User: A loop cysteine, the first in a CxxC motif typical of metal binding, stands out at this site on a heavy-metal-associated domain-containing protein from an Acidobacteriota bacterium. What does a 71-residue minibinder need to fit there?

The target: MSEQIHLTVTGMTCGGCERAVARALQRLDGVTAVQASHEAERVDVTREGDVPDRATIVAAIETLGYVVPAHTDAG

The starting binder, our first template: SLEALLEALARRMGEILRTKPKEEAERELERLYADNVEAVLGMDISEEEVRSAGRRMKGWMDESVRILAAQ

Here is the predicted structure of the unmutated complex.
């Protein structure tokens, strides 16, 4: 089953940043496509099956120094 | 080694900024940055070393973008 995971990612300043994030995520097992836009501050990950989970994707992005704003648990 | 890679990257980024027209510098810096991120991800080093290197490389790329925007 193909599934998209949508993330807000800040700190991407150029196309090189988009490429770096995409390459890092494409190395993850289960990822079939990555679309990154620094202008939209958005990363969309397509996966087959249920891996990688969101936390794994977020960790990979944050390891490179980008920021994935956490959902606030105000509720 | 990781430090040798980072020193070479910083030197090469400086050379590009100093010697290339803005649009060419942008393209070369973006490619250089993405290539070196991939190289670091492929190294047999700790996650802390990857994180530290990632912050350094991103910081240099961000500064390069600022420099070129001012031209």
């Amino acid at each position: 089953m193909s599934e998209q995971i949508h993330l807000t990612v800040t700190g991407m300043t150029c196309g090189g940043c988009e490429r770096a994030v995409a390459r890092a995520l494409q190395r993850l097992d289960g990822v079939t496509a990555v679309q990154a836009s620094h202008e939209a501050e958005r990363v969309d990950v397509t996966r087959e099956g249920d891996v990688p989970d969101r936390a794994t994707i977020v960790a990979a992005i944050e390891t490179l120094g980008y920021v994935v704003p956490a959902h606030t648990d105000a509720g | 080694s990781l430090e040798a890679l980072l020193e070479a990257l910083a030197r090469r980024m400086g050379e590009i900024l100093r010697t290339k027209p803005k649009e060419e510098a942008e393209r070369e810096l973006e490619r250089l940055y993405a290539d070196n991120v991939e190289a670091v991800l492929g190294m047999d080093i700790s996650e802390e070393e990857v994180r530290s290197a990632g912050r350094r490389m991103k910081g240099w790329m961000d500064e390069s973008v600022r420099i070129l925007a001012a031209q």

Expert: The binder's second and third helices face that cysteine, C14, and the surface around it. All structures here are models, and all binding effects are predictions from evaluating them, not measurements.

User: The first step is G42N, where the binder's glycine grazes target R27. What happens?

Expert: Predicted binding is unchanged, so the template stays. The asparagine hydrogen-bonds to target R27, apparently for little net gain.

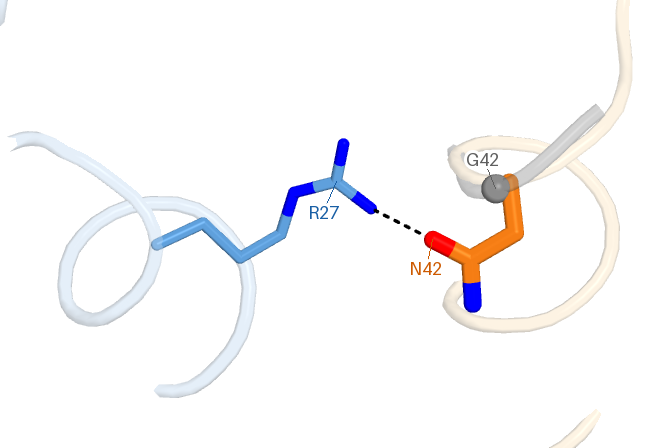
G42N beside target R27, with the old side chain gray, the new one orange and the target blue. Dashes in these pictures mark polar contacts in a single prediction; the text goes by what most predictions agree on, which may be fewer bonds.

User: What about V37L, L41R and G42A together? V37 rests on target A20 and L64, while L41 lies against target A24 and R27, with a backbone hydrogen bond to the latter.

Expert: Predicted affinity is far lower, and no reliable pose emerges. Leucine may crowd the valine's spot, or arginine may repel target R27, but the edits cannot be separated.

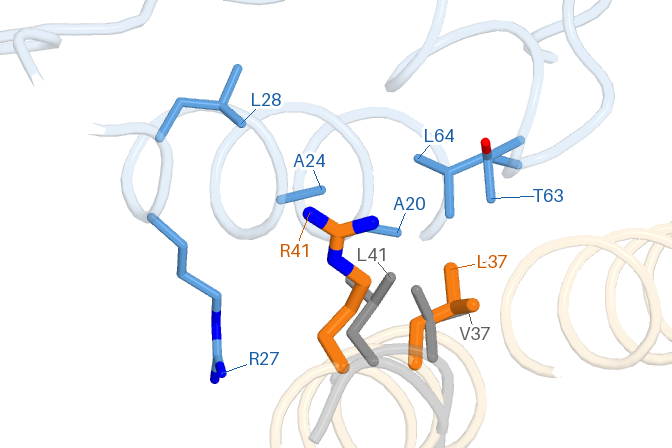
L41R and V37L with target A20, A24, R27 and L64.

User: And Y33R, L41Q and R55E? Y33 covers target G16, C17 and A20 and hydrogen-bonds to Y66; R55 skims target L64.

Expert: This variant is predicted to bind much more weakly. Its placement is uncertain, but trading a ring and a leucine for polar side chains plausibly removes nonpolar packing.

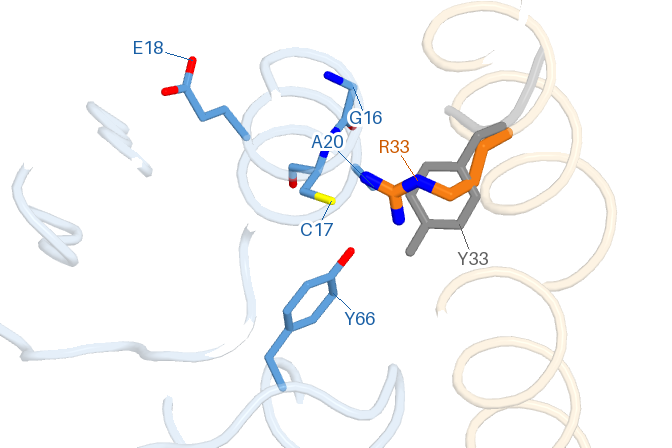
Y33R overlaid on the template's pose, near target G16, C17, A20 and Y66.

User: K58 hydrogen-bonds to the backbone of target G11 and leans on G11, G65 and Y66. How does K58N fare?

Expert: It is predicted to be harmful. The model finds no convincing pose; asparagine is probably too short to lie along Y66 and reach that backbone.

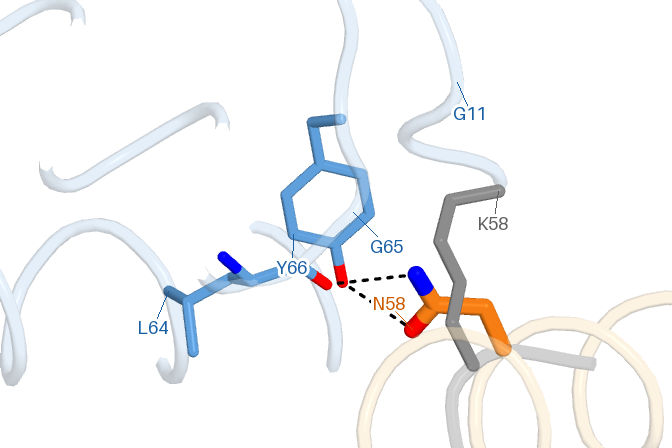
K58N with target G11, G65 and Y66.

User: Next come G42S, E47K and R51E. G42 brushes target R27, and the other two brush target T63.

Expert: Together they are predicted to be harmless, and the template stands. E51 settles against T63 while S42 and K47 remain marginal, suggesting a tolerant rim.

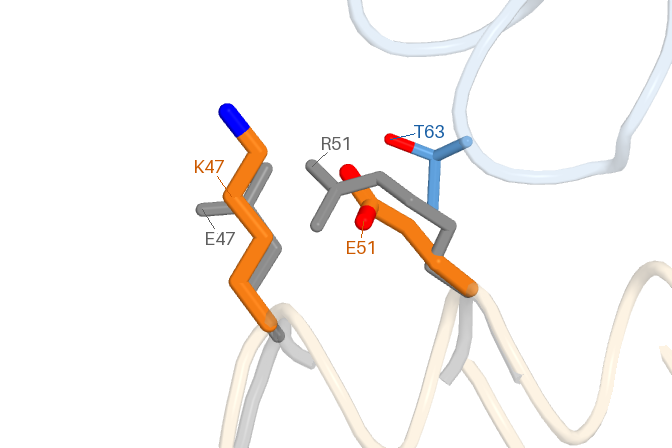
R51E and E47K near target T63.

User: E30 sits on target C14, G15 and G16. What does E30Q do?

Expert: It leaves predicted binding about the same. Glutamine keeps those contacts, so the charge seems dispensable.

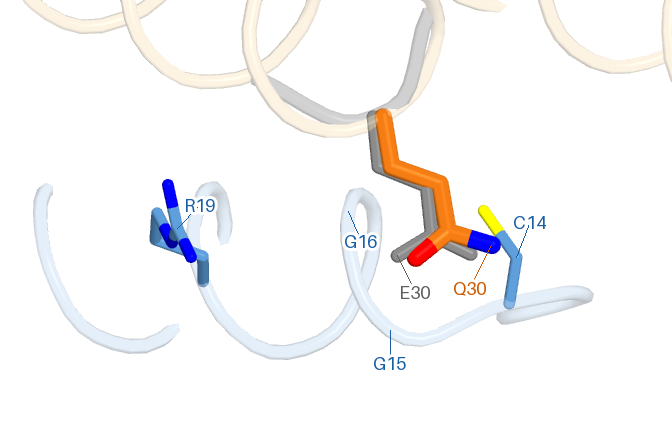
E30Q with target C14, G15, G16 and R19.

User: And E30Y at that spot, with R31E and G54A? R31 just reaches target R19, and G54 just reaches target L64.

Expert: Predicted binding is improved, making this the template. Y30 covers the same three residues, E31 still only grazes R19, and A54 nestles against L64. A flat ring may suit the exposed glycine backbone, glutamate the nearby arginines, and a methyl the leucine, though no edit can take sole credit.

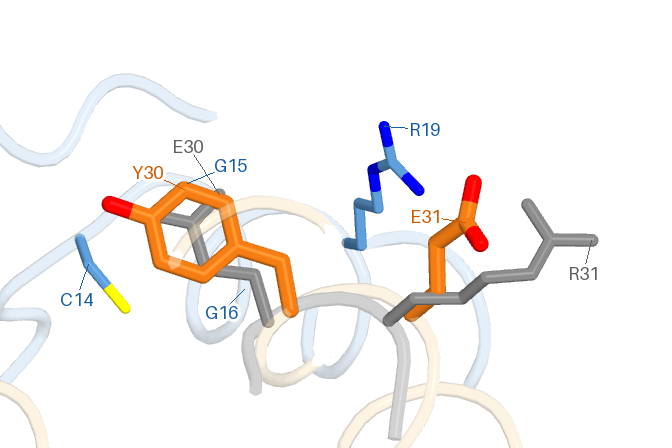
E30Y and R31E with target C14, G15, G16 and R19.

User: What of D35E, G42W and K58D? D35 forms a salt bridge with target R23, G42 is close to target R27, and K58 holds the G11 loop.

Expert: Predicted affinity is lower. W42 hydrogen-bonds to the backbone of target A24 and touches R27, L28 and A60, and binder A34 and E38 gain contacts. But E35 merely rests on R23, D58 loses the G11 bond, Y30 leaves C14, and L41 leaves target R27. The binder seems to shift, giving up more than it gains.

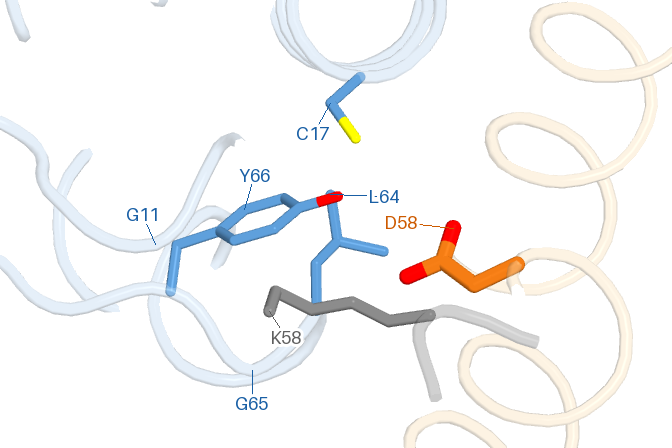
K58D with target G11, C17, G65 and Y66.

User: In this template, V50 has only glancing contact with target T63. What about V50S?

Expert: Predicted binding is sharply reduced, with no dependable pose. So light a contact does not explain that; perhaps valine supports the binder's own helix packing.

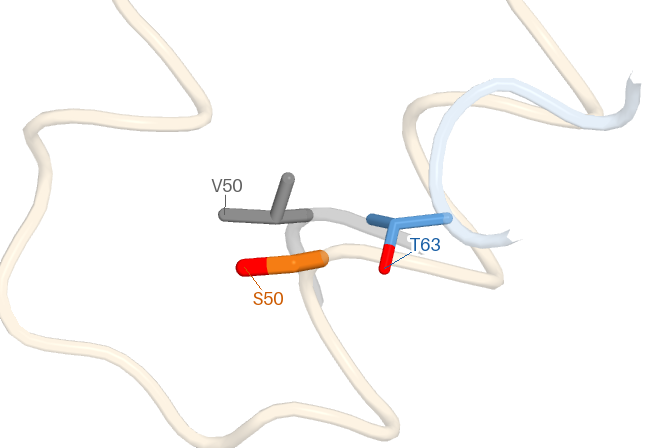
V50S beside target T63.

User: V65 lies against target C14. How about V65Q?

Expert: Predicted affinity holds level, and the edit is not kept. Glutamine also touches C14, so this position apparently accepts a polar side chain.

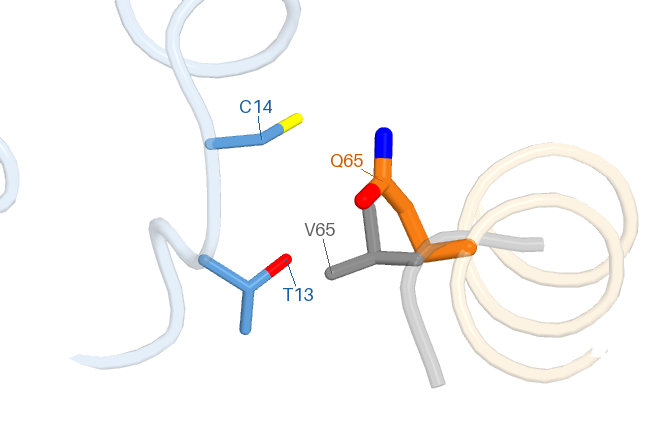
V65Q with target T13 and C14.

User: The binder's own R27 makes no lasting contact with the target. What does R27E do?

Expert: The variant is predicted to bind more tightly and becomes the template. E27 forms a salt bridge with target R19. Binder Y30 now touches R19 too, E31 pairs with target R23, and R51 meets target T63. Replacing a positive charge with a negative one likely suits this arginine-rich face.

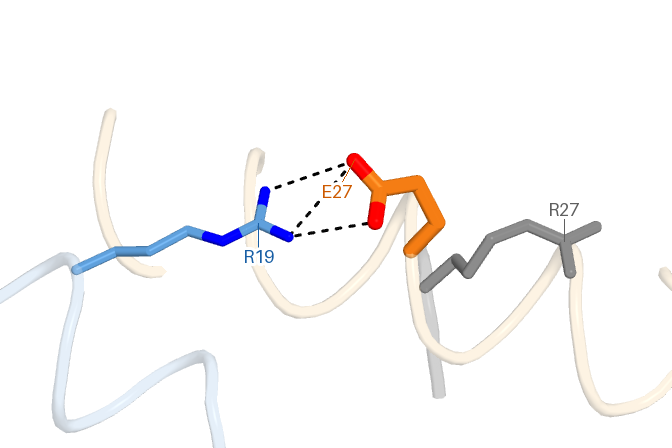
Binder edit R27E beside target R19.

User: E38 lies along target R23 and forms a salt bridge with it. And E38R?

Expert: That edit is predicted to be very harmful. No pose is trustworthy, but it presumably turns attraction to R23 into repulsion.

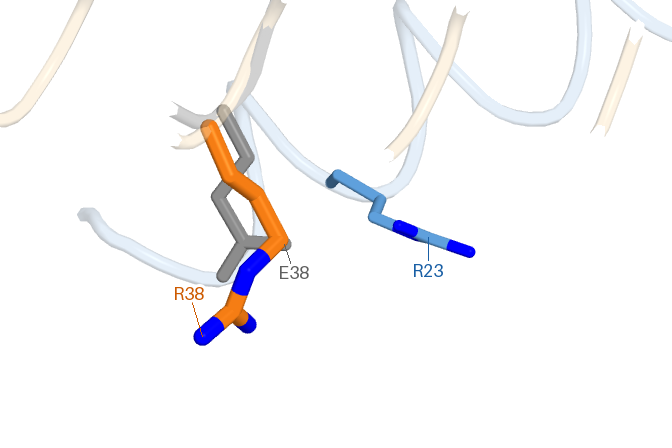
E38R overlaid on the template's pose, beside target R23.

User: Then E27I, V37L and V65A? The old residues touch target R19, A20 and L64, and C14, respectively.

Expert: Predicted binding is greatly reduced. I27 and A65 lose steady contact, L37 keeps L64 but not A20, and E38 no longer packs along R23. The lost salt bridge and a poorer central fit could both contribute.

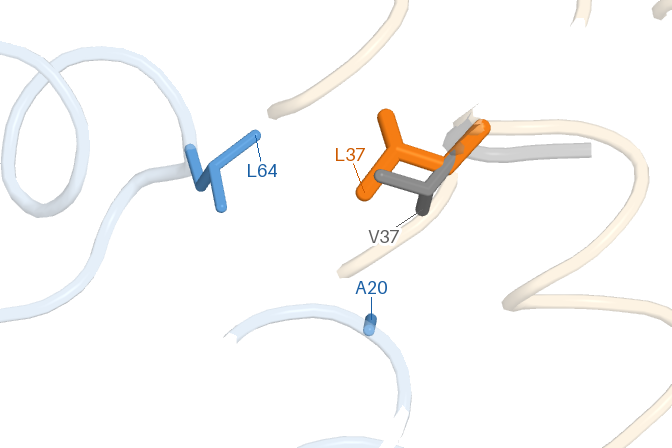
V37L with target A20 and L64.

User: How do E31Q, A54S and K58D fare? E31 bridges target R19 and R23, A54 meets L64, and K58 contacts G11 and Y66.

Expert: Predicted affinity falls steeply, and the binder cannot be placed reliably. Losing the acid, the nonpolar contact or the lysine's reach could each matter.

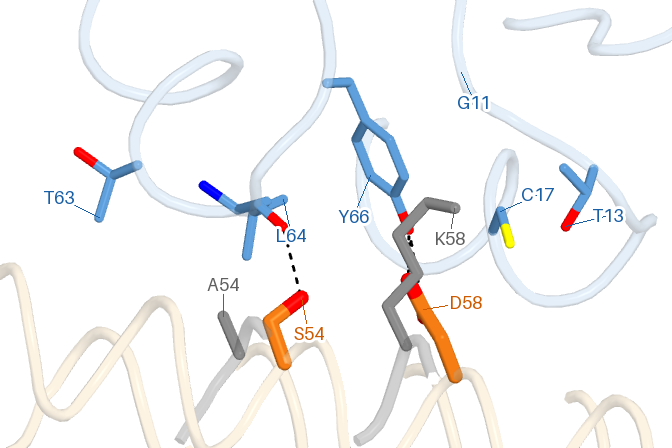
K58D and A54S with target G11, L64 and Y66.

User: What about E26R, D35R and G42N? E26 has no regular target contact, D35 pairs with target R23, and G42 grazes target R27.

Expert: The combination is predicted to be helpful and is carried forward. R26 stays clear of the target, R35 gives up the salt bridge, N42 hydrogen-bonds to target R27, and binder A34 moves from R23 to A20. The contacts leave the gain unexplained, since G42N alone made no difference earlier.

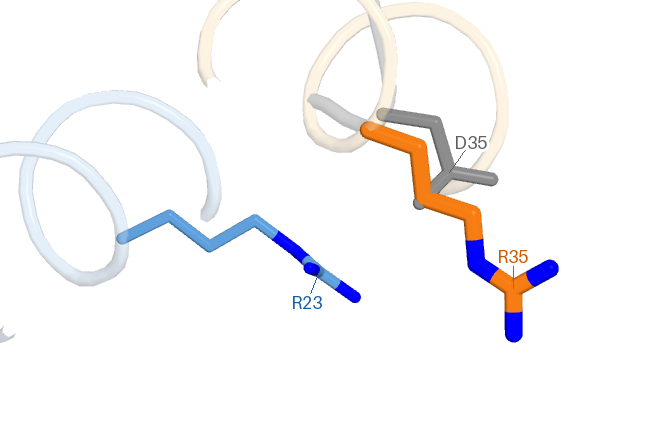
D35R beside target R23.

User: And Y30M, Y33L and A34I? Y30 spans target C14 to G16 plus R19; Y33 contacts G16, A20 and Y66; A34 touches R19 and A20.

Expert: This design is predicted to bind far more weakly, without a credible pose. Both rings and the hydroxyl that bonds to Y66 are gone, and isoleucine may be too bulky against the target helix.

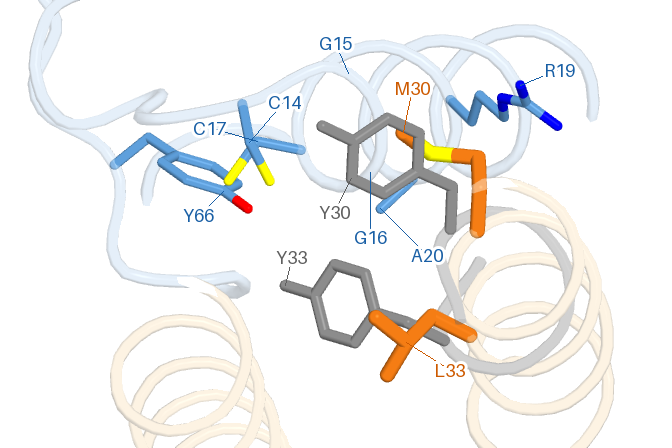
Y30M and Y33L overlaid on the template's pose, near target C14, G16, A20 and Y66.

User: What about E27W, E31R and M61A? Both glutamates pair with target R19, E31 also with R23, and M61 brushes target C14.

Expert: Predicted affinity is much lower. The pose is unresolved, but removing two acids and putting arginine opposite arginines is a likely cause.

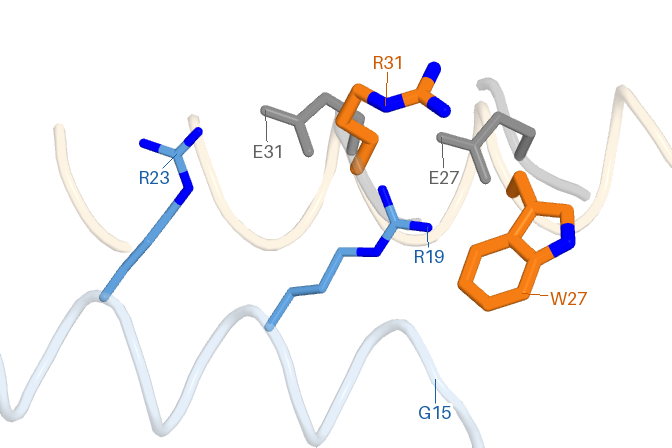
E31R and E27W overlaid on the template's pose, near target R19 and R23.

User: Which design is best overall?

Expert: The template carrying E26R, R27E, E30Y, R31E, D35R, G42N and G54A. It has a confidently modelled interface and is predicted to bind far more tightly than the start.

Its sequence: SLEALLEALARRMGEILRTKPKEEAREELYELYARNVEAVLNMDISEEEVRSAARRMKGWMDESVRILAAQ

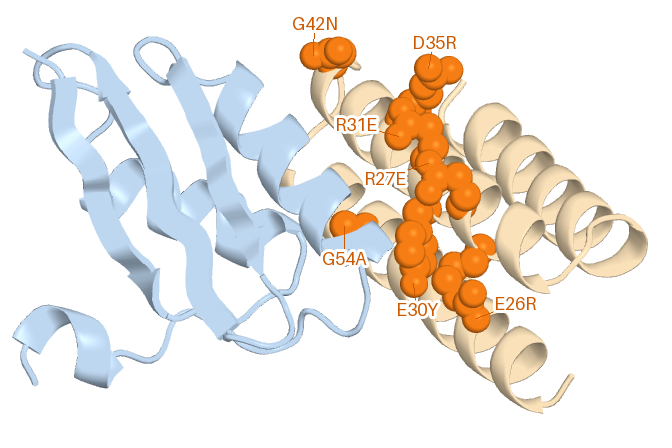
The final complex, with the target pale blue, the binder pale orange and the changed side chains as orange spheres.

User: So what does this target want from a binder?

Expert: The predictions favor acids at binder positions 27, 31 and 38, facing target R19 and R23, though 35 can do without one. They favor a long lysine at 58, reaching target G11 and Y66, and valine at 50.

Less certainly, since the evidence comes from grouped edits, they favor tyrosines at 30 and 33 over the target's cysteine and glycine patch, and nonpolar A34, V37, L41 and A54 against target A20, A24 and L64. Binder D62 hydrogen-bonds to target T13 but is untested, while 42, 47, 51 and 65 tolerate some polar substitutions.

The models argue against positive charge at 27, 31 or 38, a short side chain at 58, serine at 50, and probably extra bulk at 34 or 37.